# Notebook: a nanobody against a nucleotidyltransferase domain

An arginine on a surface helix sets the character of this site: long, positively charged, and close to other arginines, with nonpolar and acidic residues also within the binder's reach. The target is the Polymerase beta nucleotidyltransferase domain-containing protein from Ectothiorhodospiraceae, and the binder is a nanobody. Structures and binding effects alike were computed, not measured, so each is a prediction.

Target sequence: MILEMSDSPLATLLRTRLAEQDAVIAAYLFGSHARGEAGPDSDIDLAVLTTEPMSRSLLDPLARLEMDLSDTPGRRVDLVDLHSAPPDLVHRILRDGHLLLDRDPDRRAVFEVAARNAYFDVLPYLQEYRRGARSH

Starting binder sequence: QVQLVESGGGLVQAGGSLRLSCAASGIPIRFYPMAWYRQDPGKQRALVARISRGGRTTYDDSVKGRFTISRDNAKNTVHLQMNSLKPEDTAVYYCNADLFGDGDDYWGQGTQVTVSS

The predicted pose of the binder on its target:
């Protein structure tokens, strides 16, 4: 019955465009649009898992995908490469994001386990930093 | 590990300008919306300016047209250009990296800005 973001016109459009990119094996909508809090000028936050980690030479393909996606919905799409994103961001995307595309469930599951492990490795340091900064 | 360090604060006369800088280490800021908050003594921190990962900016009404937030992802820095400063702009200014707004954000230690009449 309910996959609110997966049924929306925006989610359908994004899924269709992402599916045209053979290198994208999974994609998540996150941020204000995933929370239903987007305003008229909110950027669209997307995270992608690709078949290979992005390199500097491949950055142009990611930037091109970002531009192509932005033209379709008429507003800016901010694309995150899940291979290069920090563990705390990946954790939040997997916890709070909405899965838009899942072309390879087995590879996605392996990535998600690895991401969870990476997050727990850094969690104690993140908690100490946040506690110190907030004490003012 | 993760550190946000503000600089550029100080004492300035009303009508003057300051440029605040926030240098980040341990996190690549290109992945985070960044913001400046300010705090008057005895009050809660209040949003001053925000810049999305893609560069879209928003401002508190009290600073629109006077302050400009910018980011340099390559240098891992965020700036707040403050022009036409007023005594009511006197506060501690904090750099913030916030993606979800749930209180587990990264914060700097703050830099004092004092605007004299």
């Amino acid at each position: 019955m309910i996959l609110e973001m997966s049924d929306s016109p925006l989610a359908t459009l994004l899924r269709t465009r992402l599916a045209e990119q053979d290198a994208v094996i999974a994609a998540y909508l996150f941020g204000s649009h995933a929370r239903g809090e987007a305003g008229p000028d909110s950027d669209i936050d997307l995270a992608v898992l690709t078949t290979e980690p992005m390199s500097r030479s491949l950055l142009d393909p990611l930037a091109r995908l970002e531009m192509d996606l932005s033209d379709t919905p008429g507003r800016r799409v901010d694309l995150v490469d899940l291979h290069s994103a920090p563990p705390d961001l990946v954790h939040r995307i997997l916890r709070d994001g909405h899965l838009l595309l899942d072309r390879d469930p087995d590879r996605r599951a392996v990535f998600e386990v690895a991401a969870r492990n990476a997050y727990f490795d850094v969690l104690p340091y993140l908690q100490e930093y946040r506690r110190g900064a907030r004490s003012h | 590990q993760v550190q946000l360090v503000e600089s550029g604060g100080g004492l300035v006369q009303a009508g003057g300008s300051l440029r605040l800088s926030c240098a980040a280490s341990g996190i690549p800021i290109r992945f985070y919306p960044m913001a400046w908050y300010r705090q008057d003594p005895g009050k809660q921190r209040a949003l001053v300016a925000r810049i999305s990962r893609g560069g879209r900016t928003t401002y508190d009404d009290s600073v629109k047209g006077r302050f400009t937030i910018s980011r340099d992802n390559a240098k891992n820095t965020v700036h707040l250009q403050m022009n036409s400063l007023k005594p009511e702009d006197t506060a501690v200014y904090y750099c913030n990296a916030d993606l979800f707004g749930d209180g587990d954000d990264y914060w700097g230690q703050g830099t004092q800005v004092t605007v004299s009449s």

Numbering runs sequentially along each chain. The arginine is the target's R92. In the starting model, the binder's D102 formed salt bridges with R92 and R95 of the target, while the binder's F31, L99 and F100 packed against the target's L89. Elsewhere, the binder's R53 paired with the target's D45. The starting binder served as the first parent sequence.

## Y to R at position 32, R to K at position 53

What Y to R at position 32 and R to K at position 53 did, basically, was reduce predicted binding. In the parent sequence, Y32 packed on the target's P86 and hydrogen-bonded to its D88. R53 formed a salt bridge with the target's D45, hydrogen-bonded to the backbone of D78, and packed on D78 and V80. Neither new side chain could be placed reliably. Arginine lacks tyrosine's aromatic ring, which may have mattered, but the pair could not be separated. Neither substitution was kept.

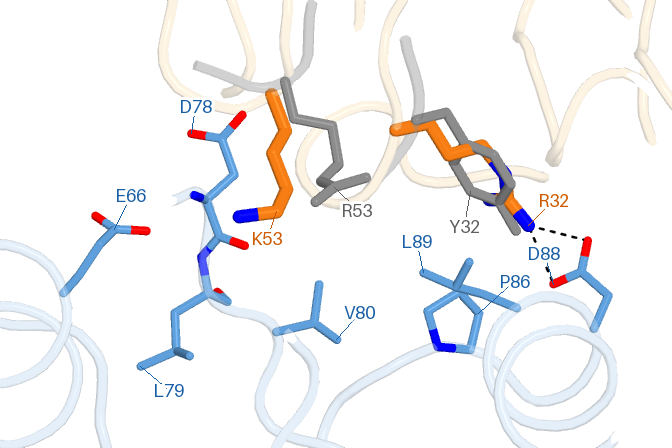
Close-up of Y32R and R53K, with old side chains gray, new ones orange, and target residues including D78, P86 and D88 blue. These views use one predicted model apiece and draw its polar contacts as dashes; a bond that most other predictions lack is treated as absent in the text.

## T to N at position 58, L to P at position 99

It was T to N at position 58 with L to P at position 99 that was evaluated, and the resulting binder was predicted to be about as tight as the parent sequence. Position 58 had no steady target contact before or after. L99 had packed on the target's F30 and L89; P99 made only slight contact with L89 and R92. The binder also lost R53's hydrogen bond to the backbone of D78 and D102's salt bridge with R95. The contacts did not explain why these losses cost so little. The parent stayed unchanged.

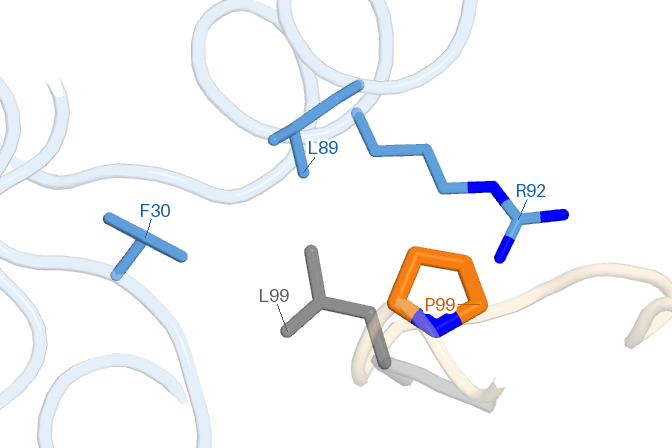
Close-up of L99P, with the target's F30, L89 and R92.

## L to R at position 99, F to R at position 100

The variant with L to R at position 99 and F to R at position 100 behaved as a compromised binder in the predictions. L99 had packed on the target's F30 and L89, and F100 on F30, L89 and R92. The model gave no trustworthy position for either arginine. Two more positive charges near the target's R92 probably brought repulsion in place of nonpolar packing. Both substitutions were dropped.

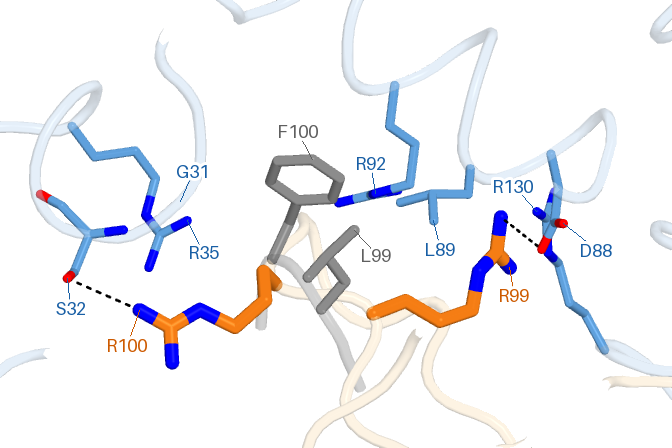
Close-up of L99R and F100R, with target residues including R35, L89 and R92.

## F to Y at position 100

Once F to Y was made at position 100, the predicted interaction with the target was strengthened. F100 had packed on the target's F30, L89 and R92. Y100 kept the packing on F30 and L89, lost that on R92, and gained a hydrogen bond from its backbone to R35. The aromatic ring was retained, but the new hydroxyl had no contact of its own in the model, so the gain was only partly explained. Y100 was carried forward into the parent sequence.

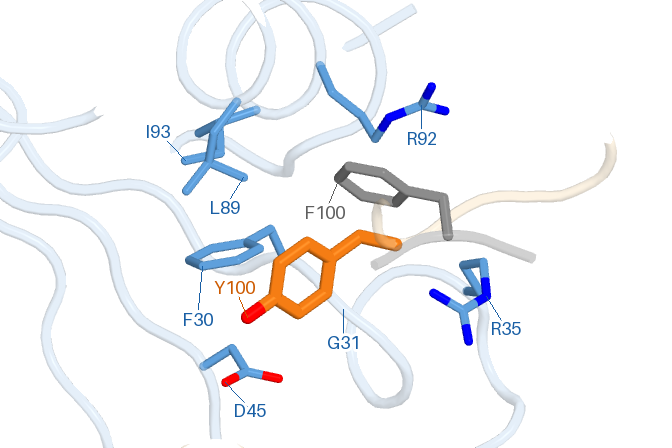
Close-up of F100Y, with target residues including F30, R35 and L89.

## Y to V at position 32, G to R at position 54

The variant with Y to V at position 32 and G to R at position 54 was thought to leave this binder far less able to bind the target. In the new parent, Y32 hydrogen-bonded to the target's D88 and packed on L89, while the backbone of G54 hydrogen-bonded to D78. The replacements had no reliable modelled contacts. Valine's side chain cannot form a hydrogen bond, a likely part of the loss, though the cost of R54 could not be told apart. The parent kept Y32 and G54.

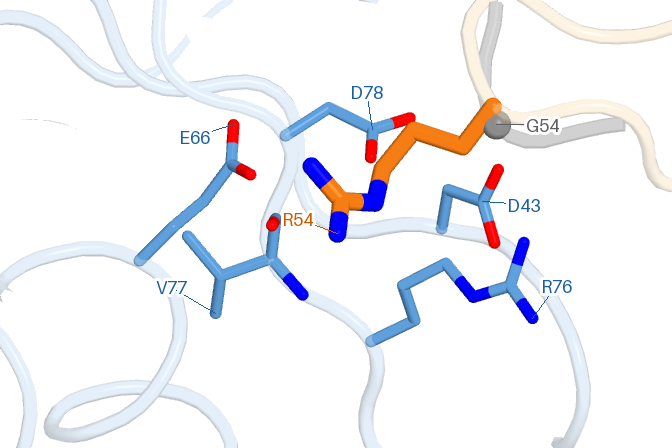
Close-up of G54R laid onto the earlier design's pose, with target residues including D43, R76 and D78.

## Y to G at position 106

What Y to G at position 106 did, basically, was reduce predicted binding. Y106 had hydrogen-bonded to the target's D88 and packed on its Y129. The pose around G106 was too uncertain to read. Glycine has no side chain with which to replace either contact, which probably accounts for the loss. As the only substitution, it could be held responsible. Y106 stayed.

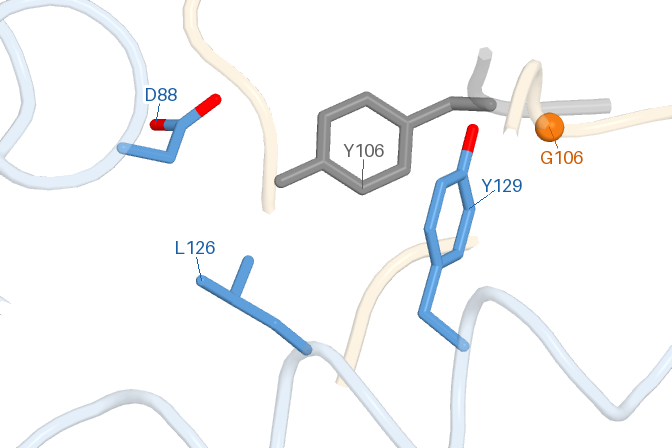
Close-up of Y106G, with the target's D88, L126 and Y129.

## F to V at position 31, R to L at position 53

It was F to V at position 31 with R to L at position 53 that was evaluated, and the resulting binder was predicted to be far looser than the parent sequence. F31 had packed across the target's V80, S84, A85, P86 and L89. R53 had held a salt bridge with D45, packed on D78, and hydrogen-bonded to the backbone of L79. No contacts could be assigned with confidence to V31 or L53. Uncharged leucine cannot pair with D45, while valine is smaller than phenylalanine; either change could have contributed. Neither was kept.

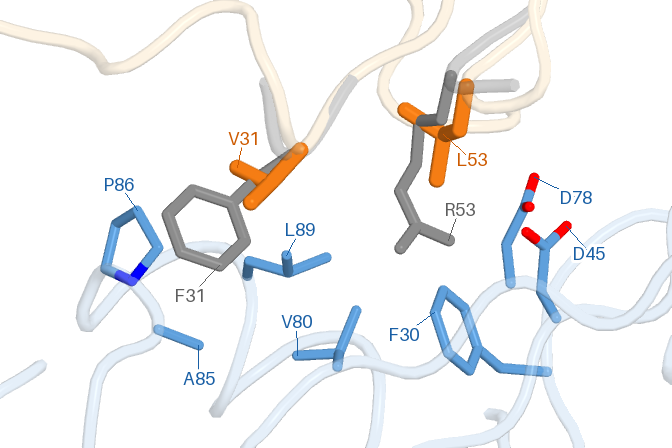
Close-up of F31V and R53L laid onto the earlier design's pose, with target residues including D45, P86 and L89.

## R to Y at position 53, G to R at position 54

The variant with R to Y at position 53 and G to R at position 54 behaved as a severely compromised binder in the predictions. It put at risk R53's salt bridge with the target's D45 and G54's backbone hydrogen bond to D78. Neither new residue settled into a credible pose. Tyrosine carries no positive charge for D45, and the arginine next door evidently did not compensate. The blame could not be divided, and the parent was left alone.

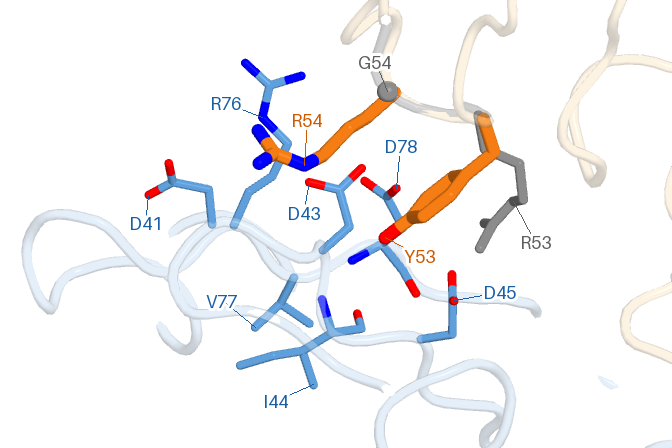
Close-up of R53Y and G54R laid onto the earlier design's pose, with target residues including D45, R76 and D78.

## R to Y at position 56, D to Q at position 104

Once R to Y at position 56 and D to Q at position 104 were made, the predicted interaction with the target was greatly undermined. R56 had hydrogen-bonded to the backbone of the target's D41. D104 had formed salt bridges with R92 and R130 and packed on R130. Contacts for Y56 and Q104 remained unresolved. Both substitutions removed a charge, and losing one or both may have hurt; the pair did not show which. Both were discarded.

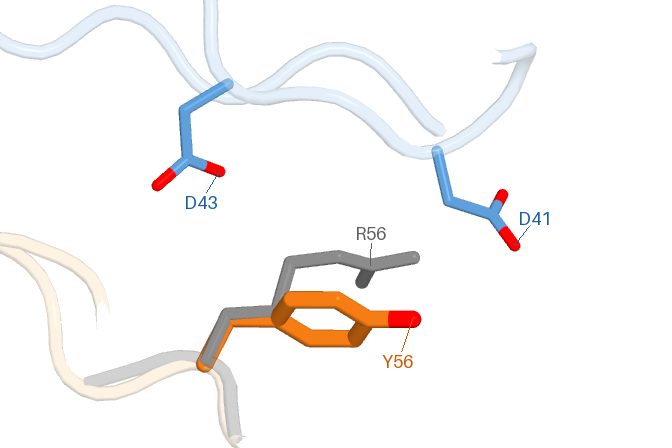
Close-up of R56Y laid onto the earlier design's pose, with the target's D41 and D43.

## R to E at position 53, R to F at position 56

The variant with R to E at position 53 and R to F at position 56 was thought to leave this binder far less able to bind the target. The parent's R53 paired with the target's D45, and its R56 hydrogen-bonded to the backbone of D41. The model could not settle where E53 or F56 would sit. Glutamate would set a negative charge near the negative D45, a probable source of repulsion, but F56 may have added to the damage. Both arginines were retained.

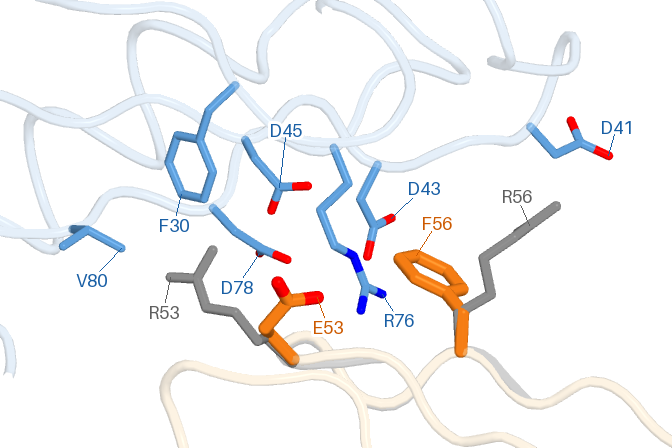
Close-up of R53E and R56F laid onto the earlier design's pose, with target residues including D41, D45 and D78.

## L to E at position 99, Y to N at position 100

What L to E at position 99 and Y to N at position 100 did, basically, was leave predicted binding about as it was. L99's packing on the target's R92 disappeared, and E99 found no steady contact. Y100 had packed on F30 and L89 and hydrogen-bonded through its backbone to R35; N100 only grazed R35 and R92. Meanwhile, the binder's D98 gained a salt bridge with R92, which may have offset some of the loss. Neither substitution was carried forward.

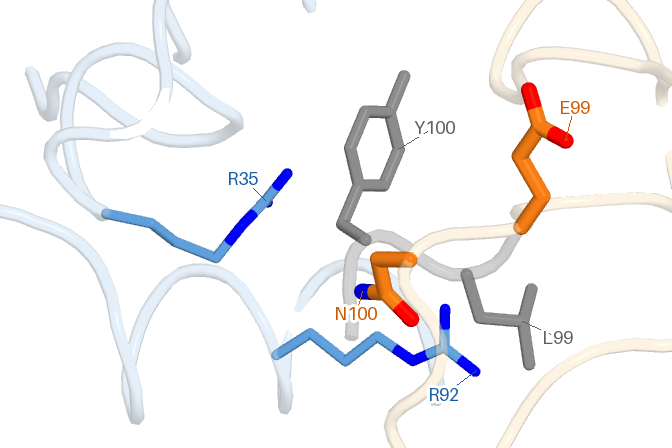
Close-up of L99E and Y100N, with the old binder laid onto the new pose and the target's R35 and R92.

## G to V at position 101

It was G to V at position 101 that was evaluated, and the resulting binder was predicted to be looser than the parent sequence. G101 had made only slight contact with the target's R35, and V101 had no dependable pose. Valine is bulkier than glycine and may have fitted poorly, but so faint a contact explained little. G101 was kept.

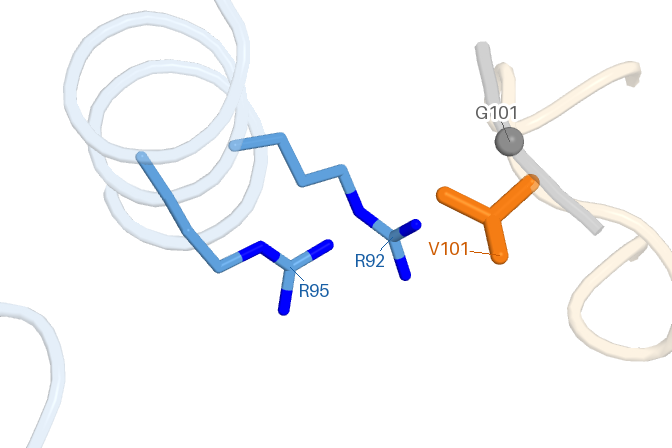
Close-up of G101V, with the target's R92 and R95.

## F to I at position 31, R to M at position 53

The variant with F to I at position 31 and R to M at position 53 behaved as a badly compromised binder in the predictions. At stake were F31's broad packing on the target's V80, S84, A85, P86 and L89, and R53's salt bridge with D45. The new side chains could not be located with confidence. Isoleucine is nonpolar but not aromatic, and methionine is uncharged, so either may have fallen short. The parent retained F31 and R53.

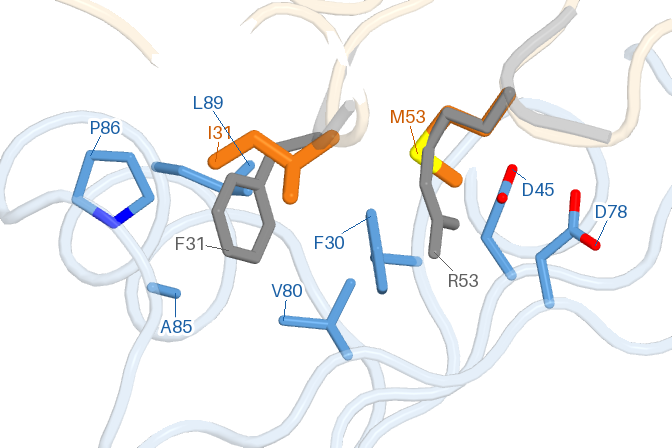
Close-up of F31I and R53M laid onto the earlier design's pose, with target residues including D45, P86 and L89.

## D to N at position 104

Once D to N was made at position 104, the predicted interaction with the target was preserved much as in the parent sequence. D104's salt bridges with the target's R92 and R130 were lost, as expected for an uncharged side chain, but N104 still packed on R130. The binder's Y100 also gained packing on the target's G31 and D45, which may have helped to compensate. The parent kept D104.

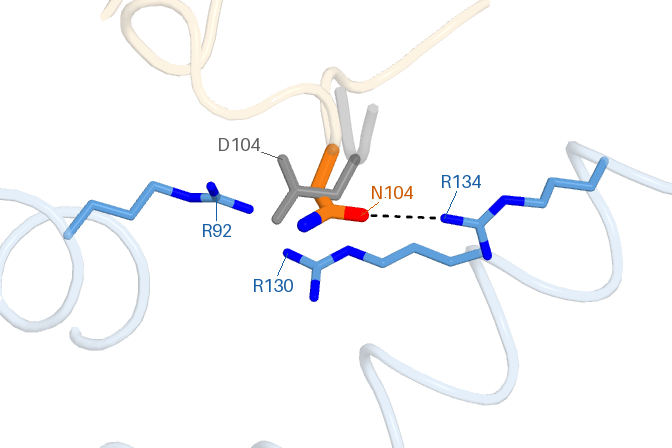
Close-up of D104N, with the target's R92, R130 and R134.

## T to N at position 58, Y to G at position 100

The variant with T to N at position 58 and Y to G at position 100 was thought to leave this binder far better able to bind the target. Position 58 again had no steady contact before or after. Y100's packing on F30 and L89 and its backbone hydrogen bond to R35 gave way to slight contact between G100 and the target's R35 and R92. Elsewhere, the binder's Y32 and L99 gained packing on D88, and its R53 gained packing on F30. The smaller glycine may have let neighbors settle closer, but the gain belonged to the pair. Both substitutions were carried forward.

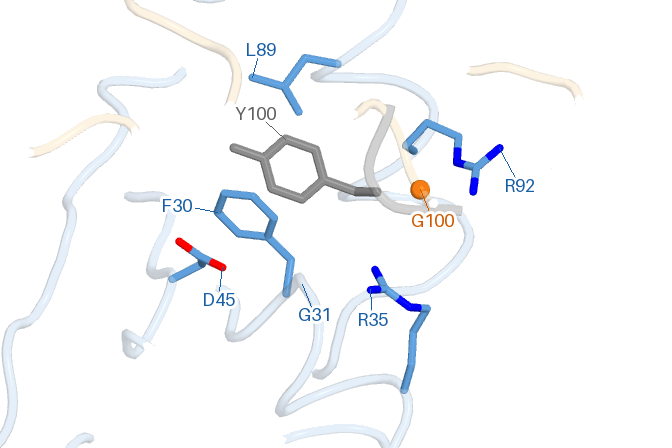
Close-up of Y100G, with target residues including F30, R35, L89 and R92.

## The resulting binder

That last variant was the overall best, predicted to bind far better than the starting binder. It differed from the start by T to N at position 58 and F to G at position 100, with glycine having replaced the intermediate tyrosine. Confidence in its modelled interface was moderate.

Final binder sequence: QVQLVESGGGLVQAGGSLRLSCAASGIPIRFYPMAWYRQDPGKQRALVARISRGGRTNYDDSVKGRFTISRDNAKNTVHLQMNSLKPEDTAVYYCNADLGGDGDDYWGQGTQVTVSS

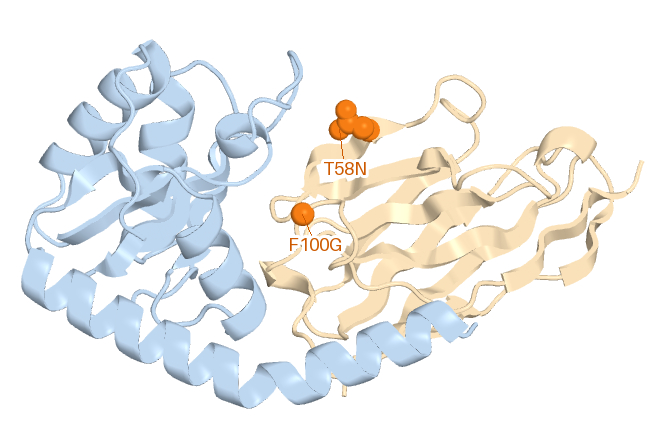
The whole final complex, with the target pale blue, the binder pale orange, and side chains that differ from the start shown as orange spheres.

## What this target wants from a binder

The predictions favored a tyrosine at binder position 106, reaching the target's D88 and Y129; glycine there was costly on its own. They also favored arginine at position 53, facing D45. Lysine, leucine, tyrosine, glutamate and methionine all appeared in weaker variants, though always beside another substitution. With the same caution, they favored arginine at 56, near D41 and D43, aromatic phenylalanine at 31, over P86 and L89, and tyrosine at 32, beside D88.

Small residues seemed to suit the turns. Valine at 101 was unfavorable alone, and arginine at 54 appeared in two much weaker pairs. At 100, tyrosine improved on phenylalanine, yet glycine, paired with N58, came out far ahead, so more packing at that position was not reliably better. The separate contribution of N58 remains unknown.

Near the target's R92 and R130, the predictions gave reason to avoid added positive charge: the paired arginines at 99 and 100 weakened binding. Acidic residues fit there, as the modelled salt bridges of D102 and D104 suggest, although D102 was never varied and asparagine was tolerated at 104. Position 99 looked more forgiving, since proline and glutamate each appeared in pairs that held level, but leucine made the fuller contacts in the final model.